The starting design is an antibody Fv that sits against a largely helical face of its target, a putative pterin-4-alpha-carbinolamine dehydratase from Verrucomicrobiaceae. Every structure and binding outcome described here is computed, not measured.

Target: MAELLEESKVAEHLATLPEWSREGAEIVRVYKFSSYMAGIDFVSQVAHVAEEANHHPDMLVGWRKVTVRLSTHSKGGLTKLDFALAKKVDGLVG

Starting design: VH: EVQLVQSGAEVKKPGSSVKVSCKASGGTFRRSYFSWVRQAPGQGLEWMGGINLGFDKTNYAQKFQGRVTITADESTSTAYMELSSLRSEDTAVYYCARMLLKPITVYSWGQGTLVTVSS VL: NFMLTQPHSVSESPGKTVTISCTRSSGSIGDYYVYWYQQRPGSAPTTVIYRSNKRPSGVPDRFSGSIDSSSNSASLTISGLKTEDEADYYCQSYDGSLGQRVFGGGTKLTVL

This is the structural model for those sequences.
Amino acid sequence: MAELLEESKVAEHLATLPEWSREGAEIVRVYKFSSYMAGIDFVSQVAHVAEEANHHPDMLVGWRKVTVRLSTHSKGGLTKLDFALAKKVDGLVG
Amino acid sequence: EVQLVQSGAEVKKPGSSVKVSCKASGGTFRRSYFSWVRQAPGQGLEWMGGINLGFDKTNYAQKFQGRVTITADESTSTAYMELSSLRSEDTAVYYCARMLLKPITVYSWGQGTLVTVSS
Amino acid sequence: NFMLTQPHSVSESPGKTVTISCTRSSGSIGDYYVYWYQQRPGSAPTTVIYRSNKRPSGVPDRFSGSIDSSSNSASLTISGLKTEDEADYYCQSYDGSLGQRVFGGGTKLTVL
Repeated sequence: MAELLEESKVAEHLATLPEWSREGAEIVRVYKFSSYMAGIDFVSQVAHVAEEANHHPDMLVGWRKVTVRLSTHSKGGLTKLDFALAKKVDGLVG
Repeated sequence: EVQLVQSGAEVKKPGSSVKVSCKASGGTFRRSYFSWVRQAPGQGLEWMGGINLGFDKTNYAQKFQGRVTITADESTSTAYMELSSLRSEDTAVYYCARMLLKPITVYSWGQGTLVTVSS
Repeated sequence: NFMLTQPHSVSESPGKTVTISCTRSSGSIGDYYVYWYQQRPGSAPTTVIYRSNKRPSGVPDRFSGSIDSSSNSASLTISGLKTEDEADYYCQSYDGSLGQRVFGGGTKLTVL
């Protein structure tokens, strides 16, 4: 189903996600919050979205920020699943 | 229980401004997203903008950019929407809706505020 | 920008099933969650479906939501139709590129 994306497709998908950046085999966004607990609420929302999609980010919870990292480890890079989840996660913000 | 109580109906002249309030109870105010939606007589729902208090982020519908201002006052647990340069076509019921930033994200809706703009 | 297109009206008899469509004009319907709202005359809207296919507490299980990627649409299905279901129904989705929320035009459901 999900195949490793060619570099041109990665660039095309990433252009639709201006707050996300590429770091090697991952895409990354840092979300900043008005409070620590707003960040925890966000992590909980992302967890539910990820569980429904059966595709899970790595998340680092810091002081009023959450770093979300997406990759398809079984494929060794980025697939459509990474970008699909990133879009849904961005939708939780706005 | 989440409840939203909006300010009362207003009658305005063209060119003036209106500021509608939405007092929230229940849940934690800063862990909320507030959306403002209007409905002209006999028409559908139209999104005007929203404020995400968890991210301190405000977004406005392109149609209303420059005329709408959405704010919140944590000390009174009240969200506000101000629409300026009113026209007769701005006559509508204005709703606030609140979504808690918890895993189950269901809007609670205020009762609506009728704003009538008459020339 | 995109639009969500709904039929203007639908009607069906009590006990039957009705489906209200919500077609997205550009971008993928599956990229963002779809919400469905019910509005009875003179009342504020209430949520009947959230996150595309989930029911809030208190909404009967005869209400269901679905996504069809091939037609780029969402659907609200109401089975076992009751006269109390007569209302306007709105879908809503999100445009991540502009940070905009978009409502469909609404569908008046008549239960005859």

Binder residues carry H: (heavy) or L: (light) and are numbered sequentially along each chain; target residues have no prefix. The heavy chain meets Ser34, Asp41 and a hydrophobic patch around Phe33, while the light chain covers Glu52, Lys87 and Lys88.

## Candidate 1

H:Arg30 hydrogen-bonds to Ser34, H:Asn52 to the Val93 backbone and L:Tyr33 to Glu52, while H:Arg31 pairs with Asp41. What follows from H:Arg30Tyr, H:Arg31Asn, H:Asn52Val and L:Tyr33Lys?

Prediction: Computed binding goes down sharply from the start. No reliable pose emerges, perhaps because several polar contacts are disturbed together.

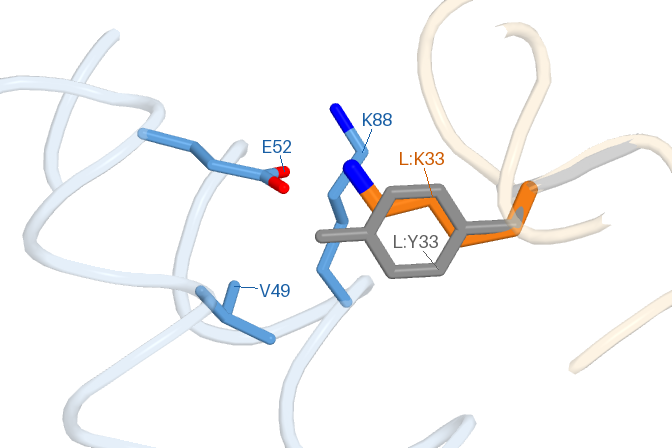
L:Tyr33Lys overlaid on the earlier pose near Val49, Glu52 and Lys88, with the old side chain gray, the new orange and target residues blue. These views use one predicted model apiece and draw its polar contacts as dashes; the description keeps to bonds found in a majority of the models.

## Candidate 2

H:Phe55 nestles against Tyr31, Phe33, Phe42 and Val93, and L:Tyr32 against Lys87. What if H:Phe55Val and L:Tyr32Arg join H:Arg31Ala and H:Asn52Asp, which alter partners of Asp41 and Val93?

Prediction: The calculation strongly disfavors this set and cannot place the binder confidently. Lost hydrophobic bulk or repulsion from Lys87 could contribute.

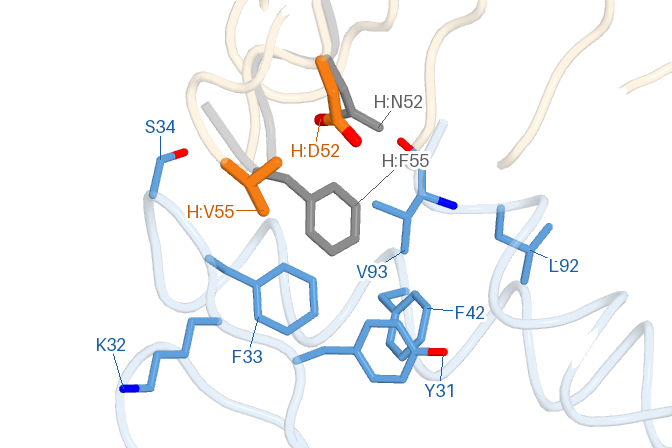
H:Phe55Val and H:Asn52Asp overlaid on the earlier pose near Phe33, Phe42 and Val93.

## Candidate 3

H:Asp56 grazes Ser34, and L:Tyr32 rests on Lys87. How do H:Asp56Arg and L:Tyr32Phe fare?

Prediction: Predicted affinity decreases greatly, leaving no dependable pose. The charge reversal is chemically more drastic than the lost hydroxyl, but neither is tested alone.

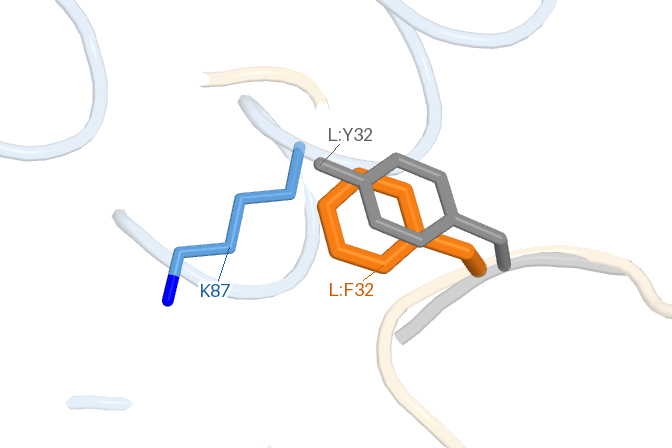
L:Tyr32Phe beside Lys87.

## Candidate 4

H:Arg30 contacts Ser34, H:Pro103 lies against His48, and L:Tyr33 and L:Lys54 engage Glu52. What do H:Arg30Tyr, H:Pro103Asn, L:Tyr33Met and L:Lys54Gln do?

Prediction: Computed binding goes down. H:Tyr30 meets Ser35 and H:Asn103 hydrogen-bonds to Ser44, but both light-chain positions lose their bonds to Glu52, which may outweigh those gains.

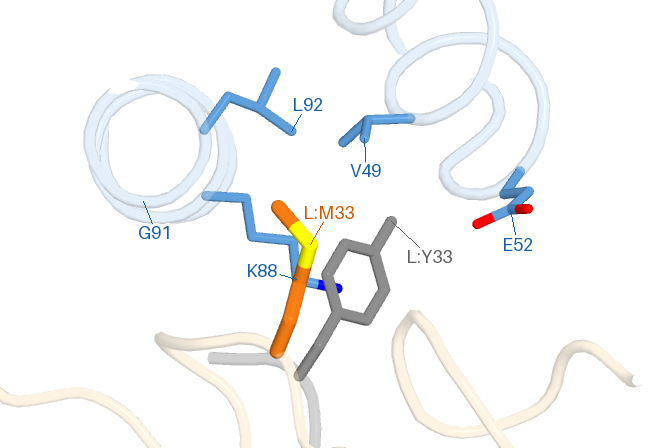
L:Tyr33Met near Val49, Glu52 and Lys88.

## Candidate 5

H:Phe55 covers the hydrophobic patch. What happens with H:Phe55Ile alone?

Prediction: Predicted affinity is about unchanged, and the start remains the best design so far. Isoleucine keeps Phe33 and Val93 while giving up Tyr31 and Phe42, suggesting that a ring is not essential.

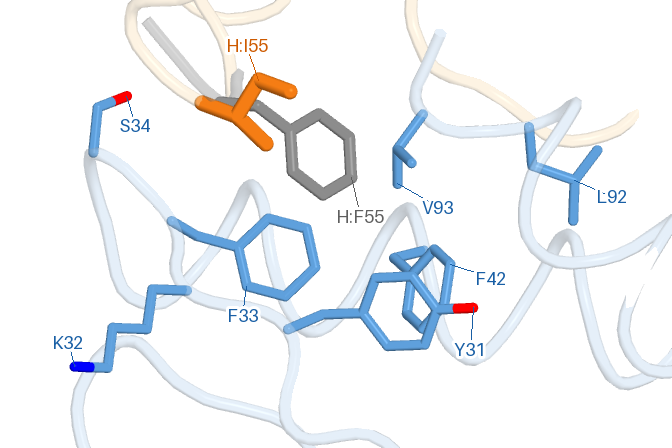
H:Phe55Ile among Tyr31, Phe33, Phe42 and Val93.

## Candidate 6

H:Leu101, in CDR-H3, only brushes Asp41 and Gln45. How does H:Leu101Asn compare?

Prediction: Computed binding goes up greatly, making this the best design so far. Asparagine also makes little contact, but may suit these polar neighbors better. Elsewhere, H:Pro103 gains packing against Gln45, H:Asn52 bonds to the Leu92 backbone, and L:Tyr94 replaces L:Arg101 in bonding to the Gly94 backbone, so the benefit may be indirect.

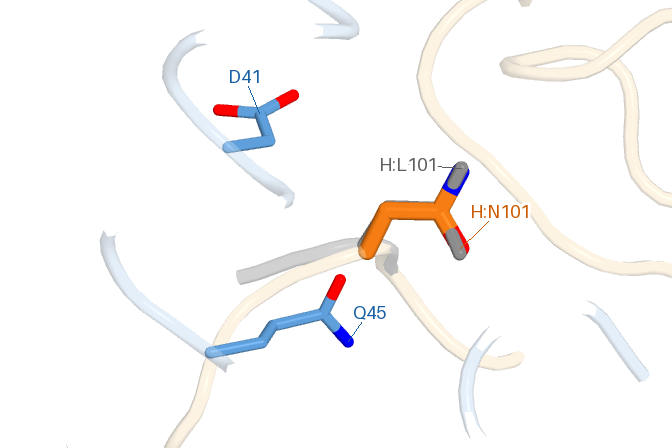
H:Leu101Asn beside Asp41 and Gln45.

## Candidate 7

H:Gly54 bonds to Ser34, H:Phe55 covers the patch, H:Asn101 skims Asp41 and Gln45, and L:Tyr33 bonds to Glu52. What about H:Gly54Ala, H:Phe55Tyr, H:Asn101Leu and L:Tyr33Phe?

Prediction: The combination is disfavored by the calculation. H:Tyr55 hydrogen-bonds to Arg29 but leaves Phe42, and L:Phe33 lacks the hydroxyl for Glu52. These losses or the returning leucine could be responsible.

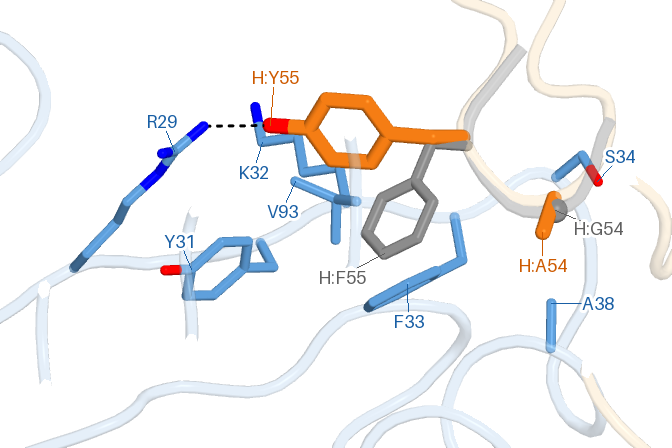
H:Phe55Tyr and H:Gly54Ala near Arg29, Phe33 and Ser34.

## Candidate 8

H:Leu100 has no lasting target contact, and L:Gly99 grazes Gly94. What if H:Leu100Glu and L:Gly99Lys accompany H:Gly54Ala, beside Ser34, and H:Asn101Leu, beside Gln45?

Prediction: Computed binding holds roughly level, and these mutations are not kept. H:Ala54 preserves the Ser34 bonds, and L:Lys99 forms a salt bridge with Glu19, possibly offsetting the cost of restoring leucine.

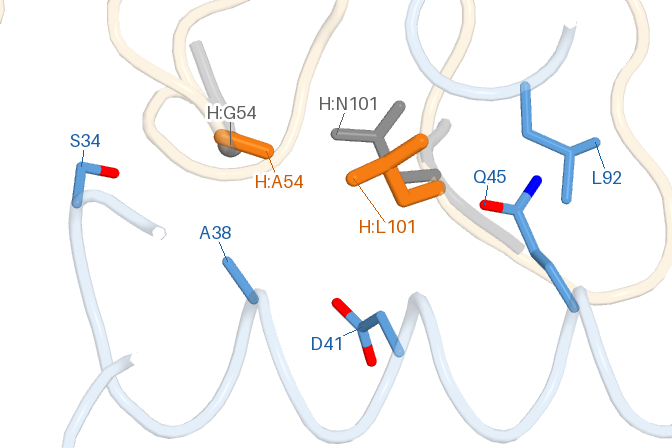
H:Gly54Ala and H:Asn101Leu near Ser34, Asp41 and Gln45.

## Candidate 9

L:Asp31 pairs with Lys87 and L:Arg51 with Glu52; L:Arg101 skims Gly91 and Gly94, and H:Thr105 has no steady partner. What comes of H:Thr105Ser, L:Asp31Glu, L:Arg51Lys and L:Arg101Lys?

Prediction: Predicted affinity increases, and all four mutations carry forward. L:Glu31 keeps the Lys87 bridge, while L:Lys51 loses the one to Glu52. The contacts do not explain the gain.

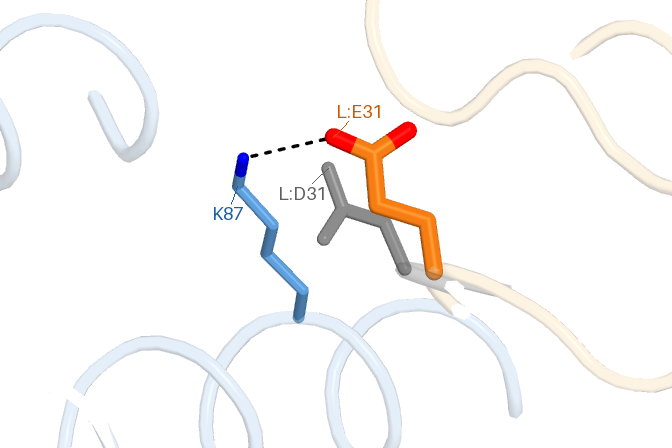
L:Asp31Glu beside Lys87.

## Candidate 10

H:Phe55 still lies against Tyr31, Phe33, Phe42 and Val93. How does H:Phe55Leu fare?

Prediction: Computed binding goes down steeply, with no trustworthy pose. Since isoleucine is tolerated in the starting design, shape or the surrounding sequence probably matters beyond hydrophobicity.

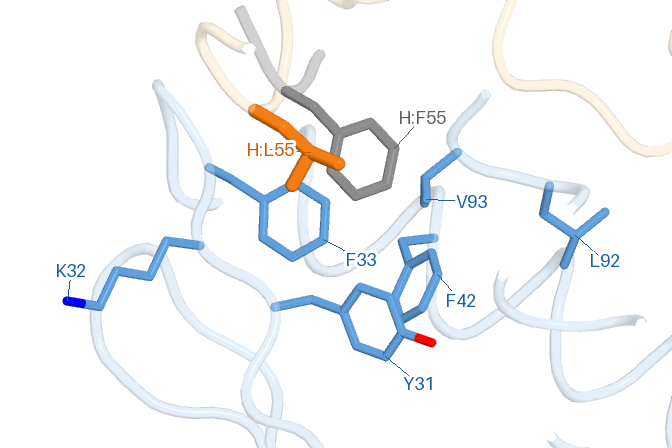
H:Phe55Leu among Tyr31, Phe33, Phe42 and Val93.

## Candidate 11

H:Arg30 bonds to Ser34, H:Asn52 and H:Lys57 contact Val93, and H:Lys102 now pairs with Asp41. What do H:Arg30Leu, H:Asn52Phe, H:Lys57Arg and H:Lys102Glu bring?

Prediction: They are strongly disfavored by the calculation, and the binder's placement is uncertain. Glutamate may repel Asp41, and a phenyl ring cannot reproduce asparagine's hydrogen bonds.

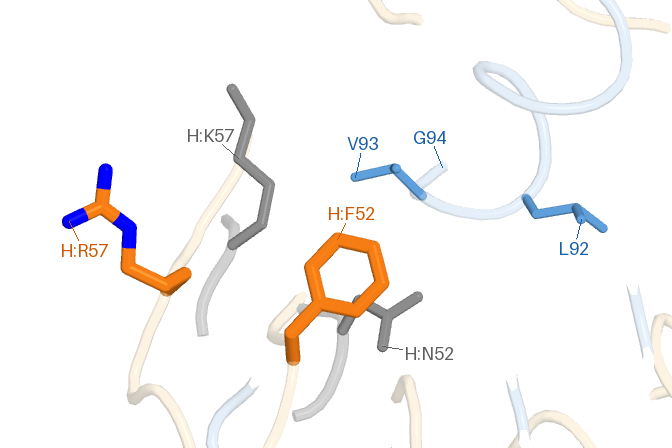
H:Asn52Phe and H:Lys57Arg overlaid on the earlier pose near Leu92, Val93 and Gly94.

## Candidate 12

H:Asn101 lightly touches Asp41 and Gln45, and L:Glu31 pairs with Lys87. What is the effect of H:Asn101Met with L:Glu31Asp?

Prediction: Predicted affinity decreases. L:Asp31 keeps its bridge and methionine presses against Ala38, Asp41 and Phe42, but H:Lys102 loses its bridge to Asp41 and H:Pro103 its packing with Gln45. The longer side chain may unsettle CDR-H3, though its effect is not isolated.

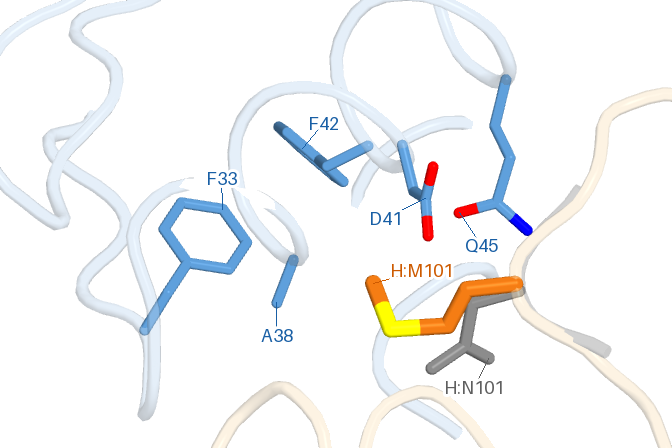
H:Asn101Met near Ala38, Asp41 and Phe42.

## Candidate 13

L:Lys51 just reaches His48 and Glu52, and L:Gly99 brushes Gly94. What happens with L:Lys51Arg and L:Gly99Lys?

Prediction: The calculation favors the pair, giving a new best design so far. L:Arg51 regains the Glu52 salt bridge and L:Lys99 adds one to Glu19. Either or both could account for the gain.

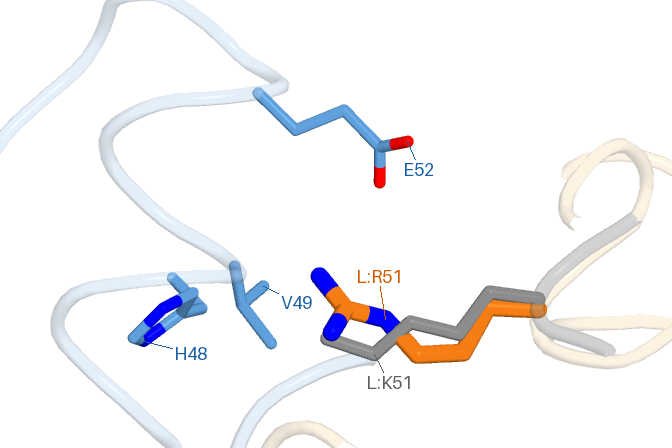
L:Lys51Arg near His48, Val49 and Glu52.

## Candidate 14

The backbone of L:Gly30, in CDR-L1, hydrogen-bonds to Lys88. What does L:Gly30Ala do?

Prediction: Computed binding stays about the same, and glycine is retained. The bond persists, presumably because it needs no side chain.

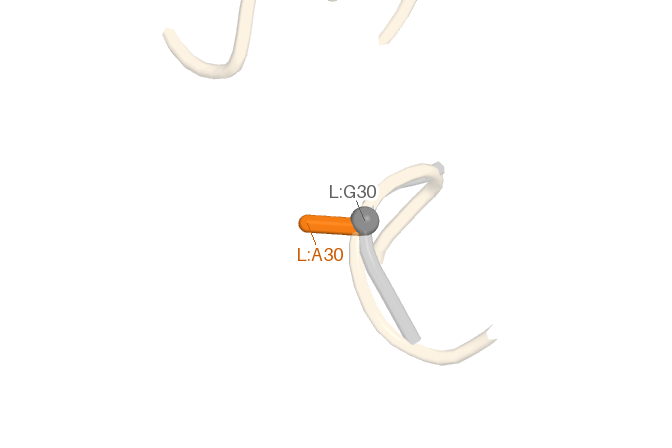
L:Gly30Ala, with no target residue close enough to draw.

## Candidate 15

H:Tyr33, in CDR-H1, rests on Gly94. How does H:Tyr33Ser compare?

Prediction: Predicted affinity is essentially unchanged, and tyrosine stays. Serine makes no steady contact and H:Lys57 leaves Val93, suggesting that neither packing contact contributes much.

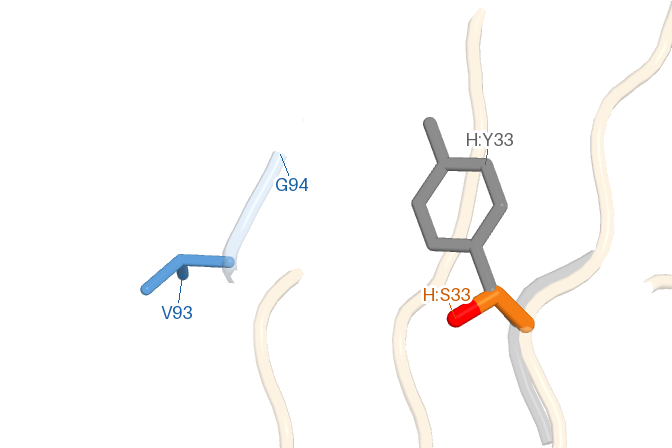
H:Tyr33Ser near Val93 and Gly94.

## Candidate 16

H:Gly54 bonds to Ser34 through its backbone, and H:Pro103 lies along Ser44, Gln45 and His48. What follows from H:Gly54Leu and H:Pro103Ser?

Prediction: Computed binding goes down sharply. H:Leu54 meets Ala38 and Asp41, but both it and H:Leu53 lose their Ser34 bonds, while H:Ser103 only grazes His48. Added bulk may displace CDR-H2, and losing proline's packing may also hurt.

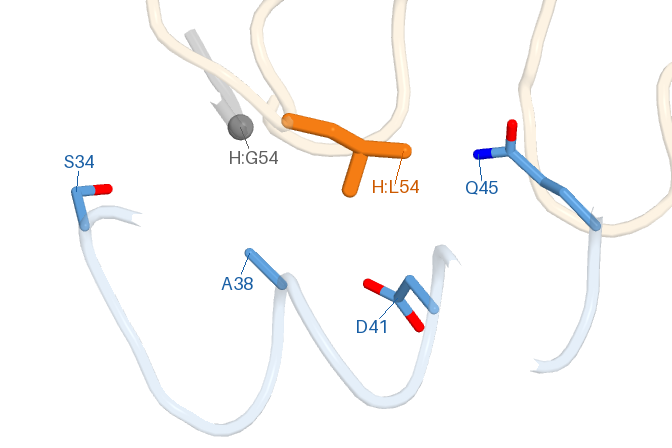
H:Gly54Leu near Ser34, Ala38 and Asp41.

## Candidate 17

H:Arg31 pairs with Asp41 and L:Lys54 with Glu52, while H:Asp56 skims Ser34 and L:Asn53 skims Glu52. What about H:Arg31Tyr, H:Asp56His, L:Asn53Lys and L:Lys54Asn?

Prediction: Predicted affinity decreases. H:Tyr31 lies against Met37, Ala38 and Asp41, H:His56 meets Ser34, and L:Asn54 hydrogen-bonds to Glu52. These contacts may be poor substitutes for the salt bridges.

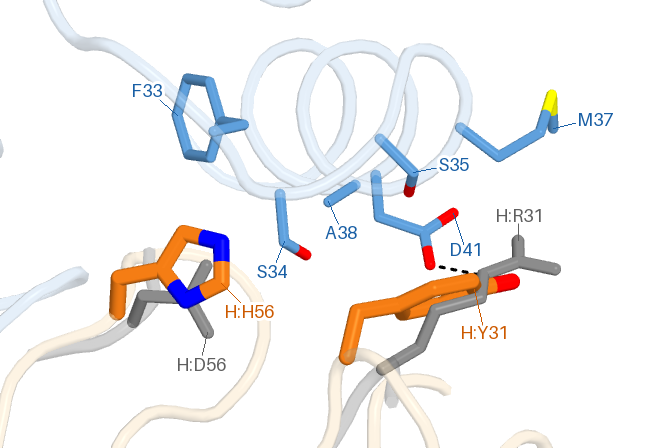
H:Arg31Tyr and H:Asp56His near Ser34, Met37 and Asp41.

## The resulting design

Candidate 13 is the overall best, with predicted affinity far above the start. It carries H:Leu101Asn, H:Thr105Ser, L:Asp31Glu, L:Gly99Lys and L:Arg101Lys.

Final design: VH: EVQLVQSGAEVKKPGSSVKVSCKASGGTFRRSYFSWVRQAPGQGLEWMGGINLGFDKTNYAQKFQGRVTITADESTSTAYMELSSLRSEDTAVYYCARMLNKPISVYSWGQGTLVTVSS VL: NFMLTQPHSVSESPGKTVTISCTRSSGSIGEYYVYWYQQRPGSAPTTVIYRSNKRPSGVPDRFSGSIDSSSNSASLTISGLKTEDEADYYCQSYDGSLKQKVFGGGTKLTVL

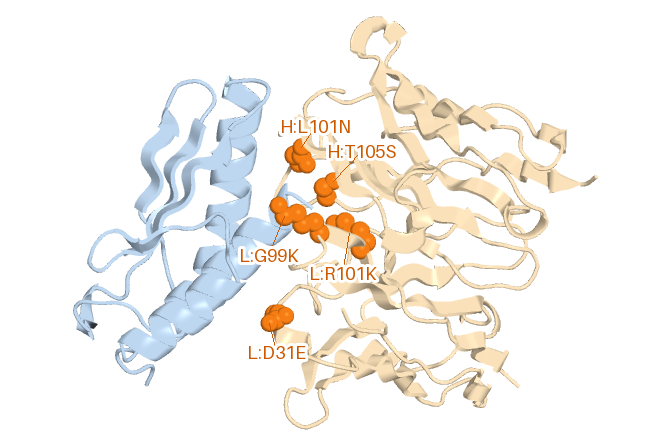
The final complex, with the target pale blue, the binder pale orange and side chains that differ from the start as orange spheres.

The predictions favor a small polar asparagine at H:101, the only improvement traced to a single mutation. At H:55 they favor phenylalanine on the hydrophobic patch, with isoleucine tolerated in the starting design and leucine to be avoided.

The other preferences are inferred from combined mutations. The target's acidic residues appear to want positive partners: H:Arg31 and H:Lys102 for Asp41, L:Arg51 and L:Lys54 for Glu52, and L:Lys99 for Glu19. The favored designs also place acidic L:Glu31 and aromatic L:Tyr32 against Lys87, keep the hydrogen-bonding side chains of H:Asn52 and L:Tyr33, leave H:54 small beside Ser34, and rest H:Pro103 on the helix. The predictions argue against crowding H:54, placing like charges together, or trading salt bridges for extra packing.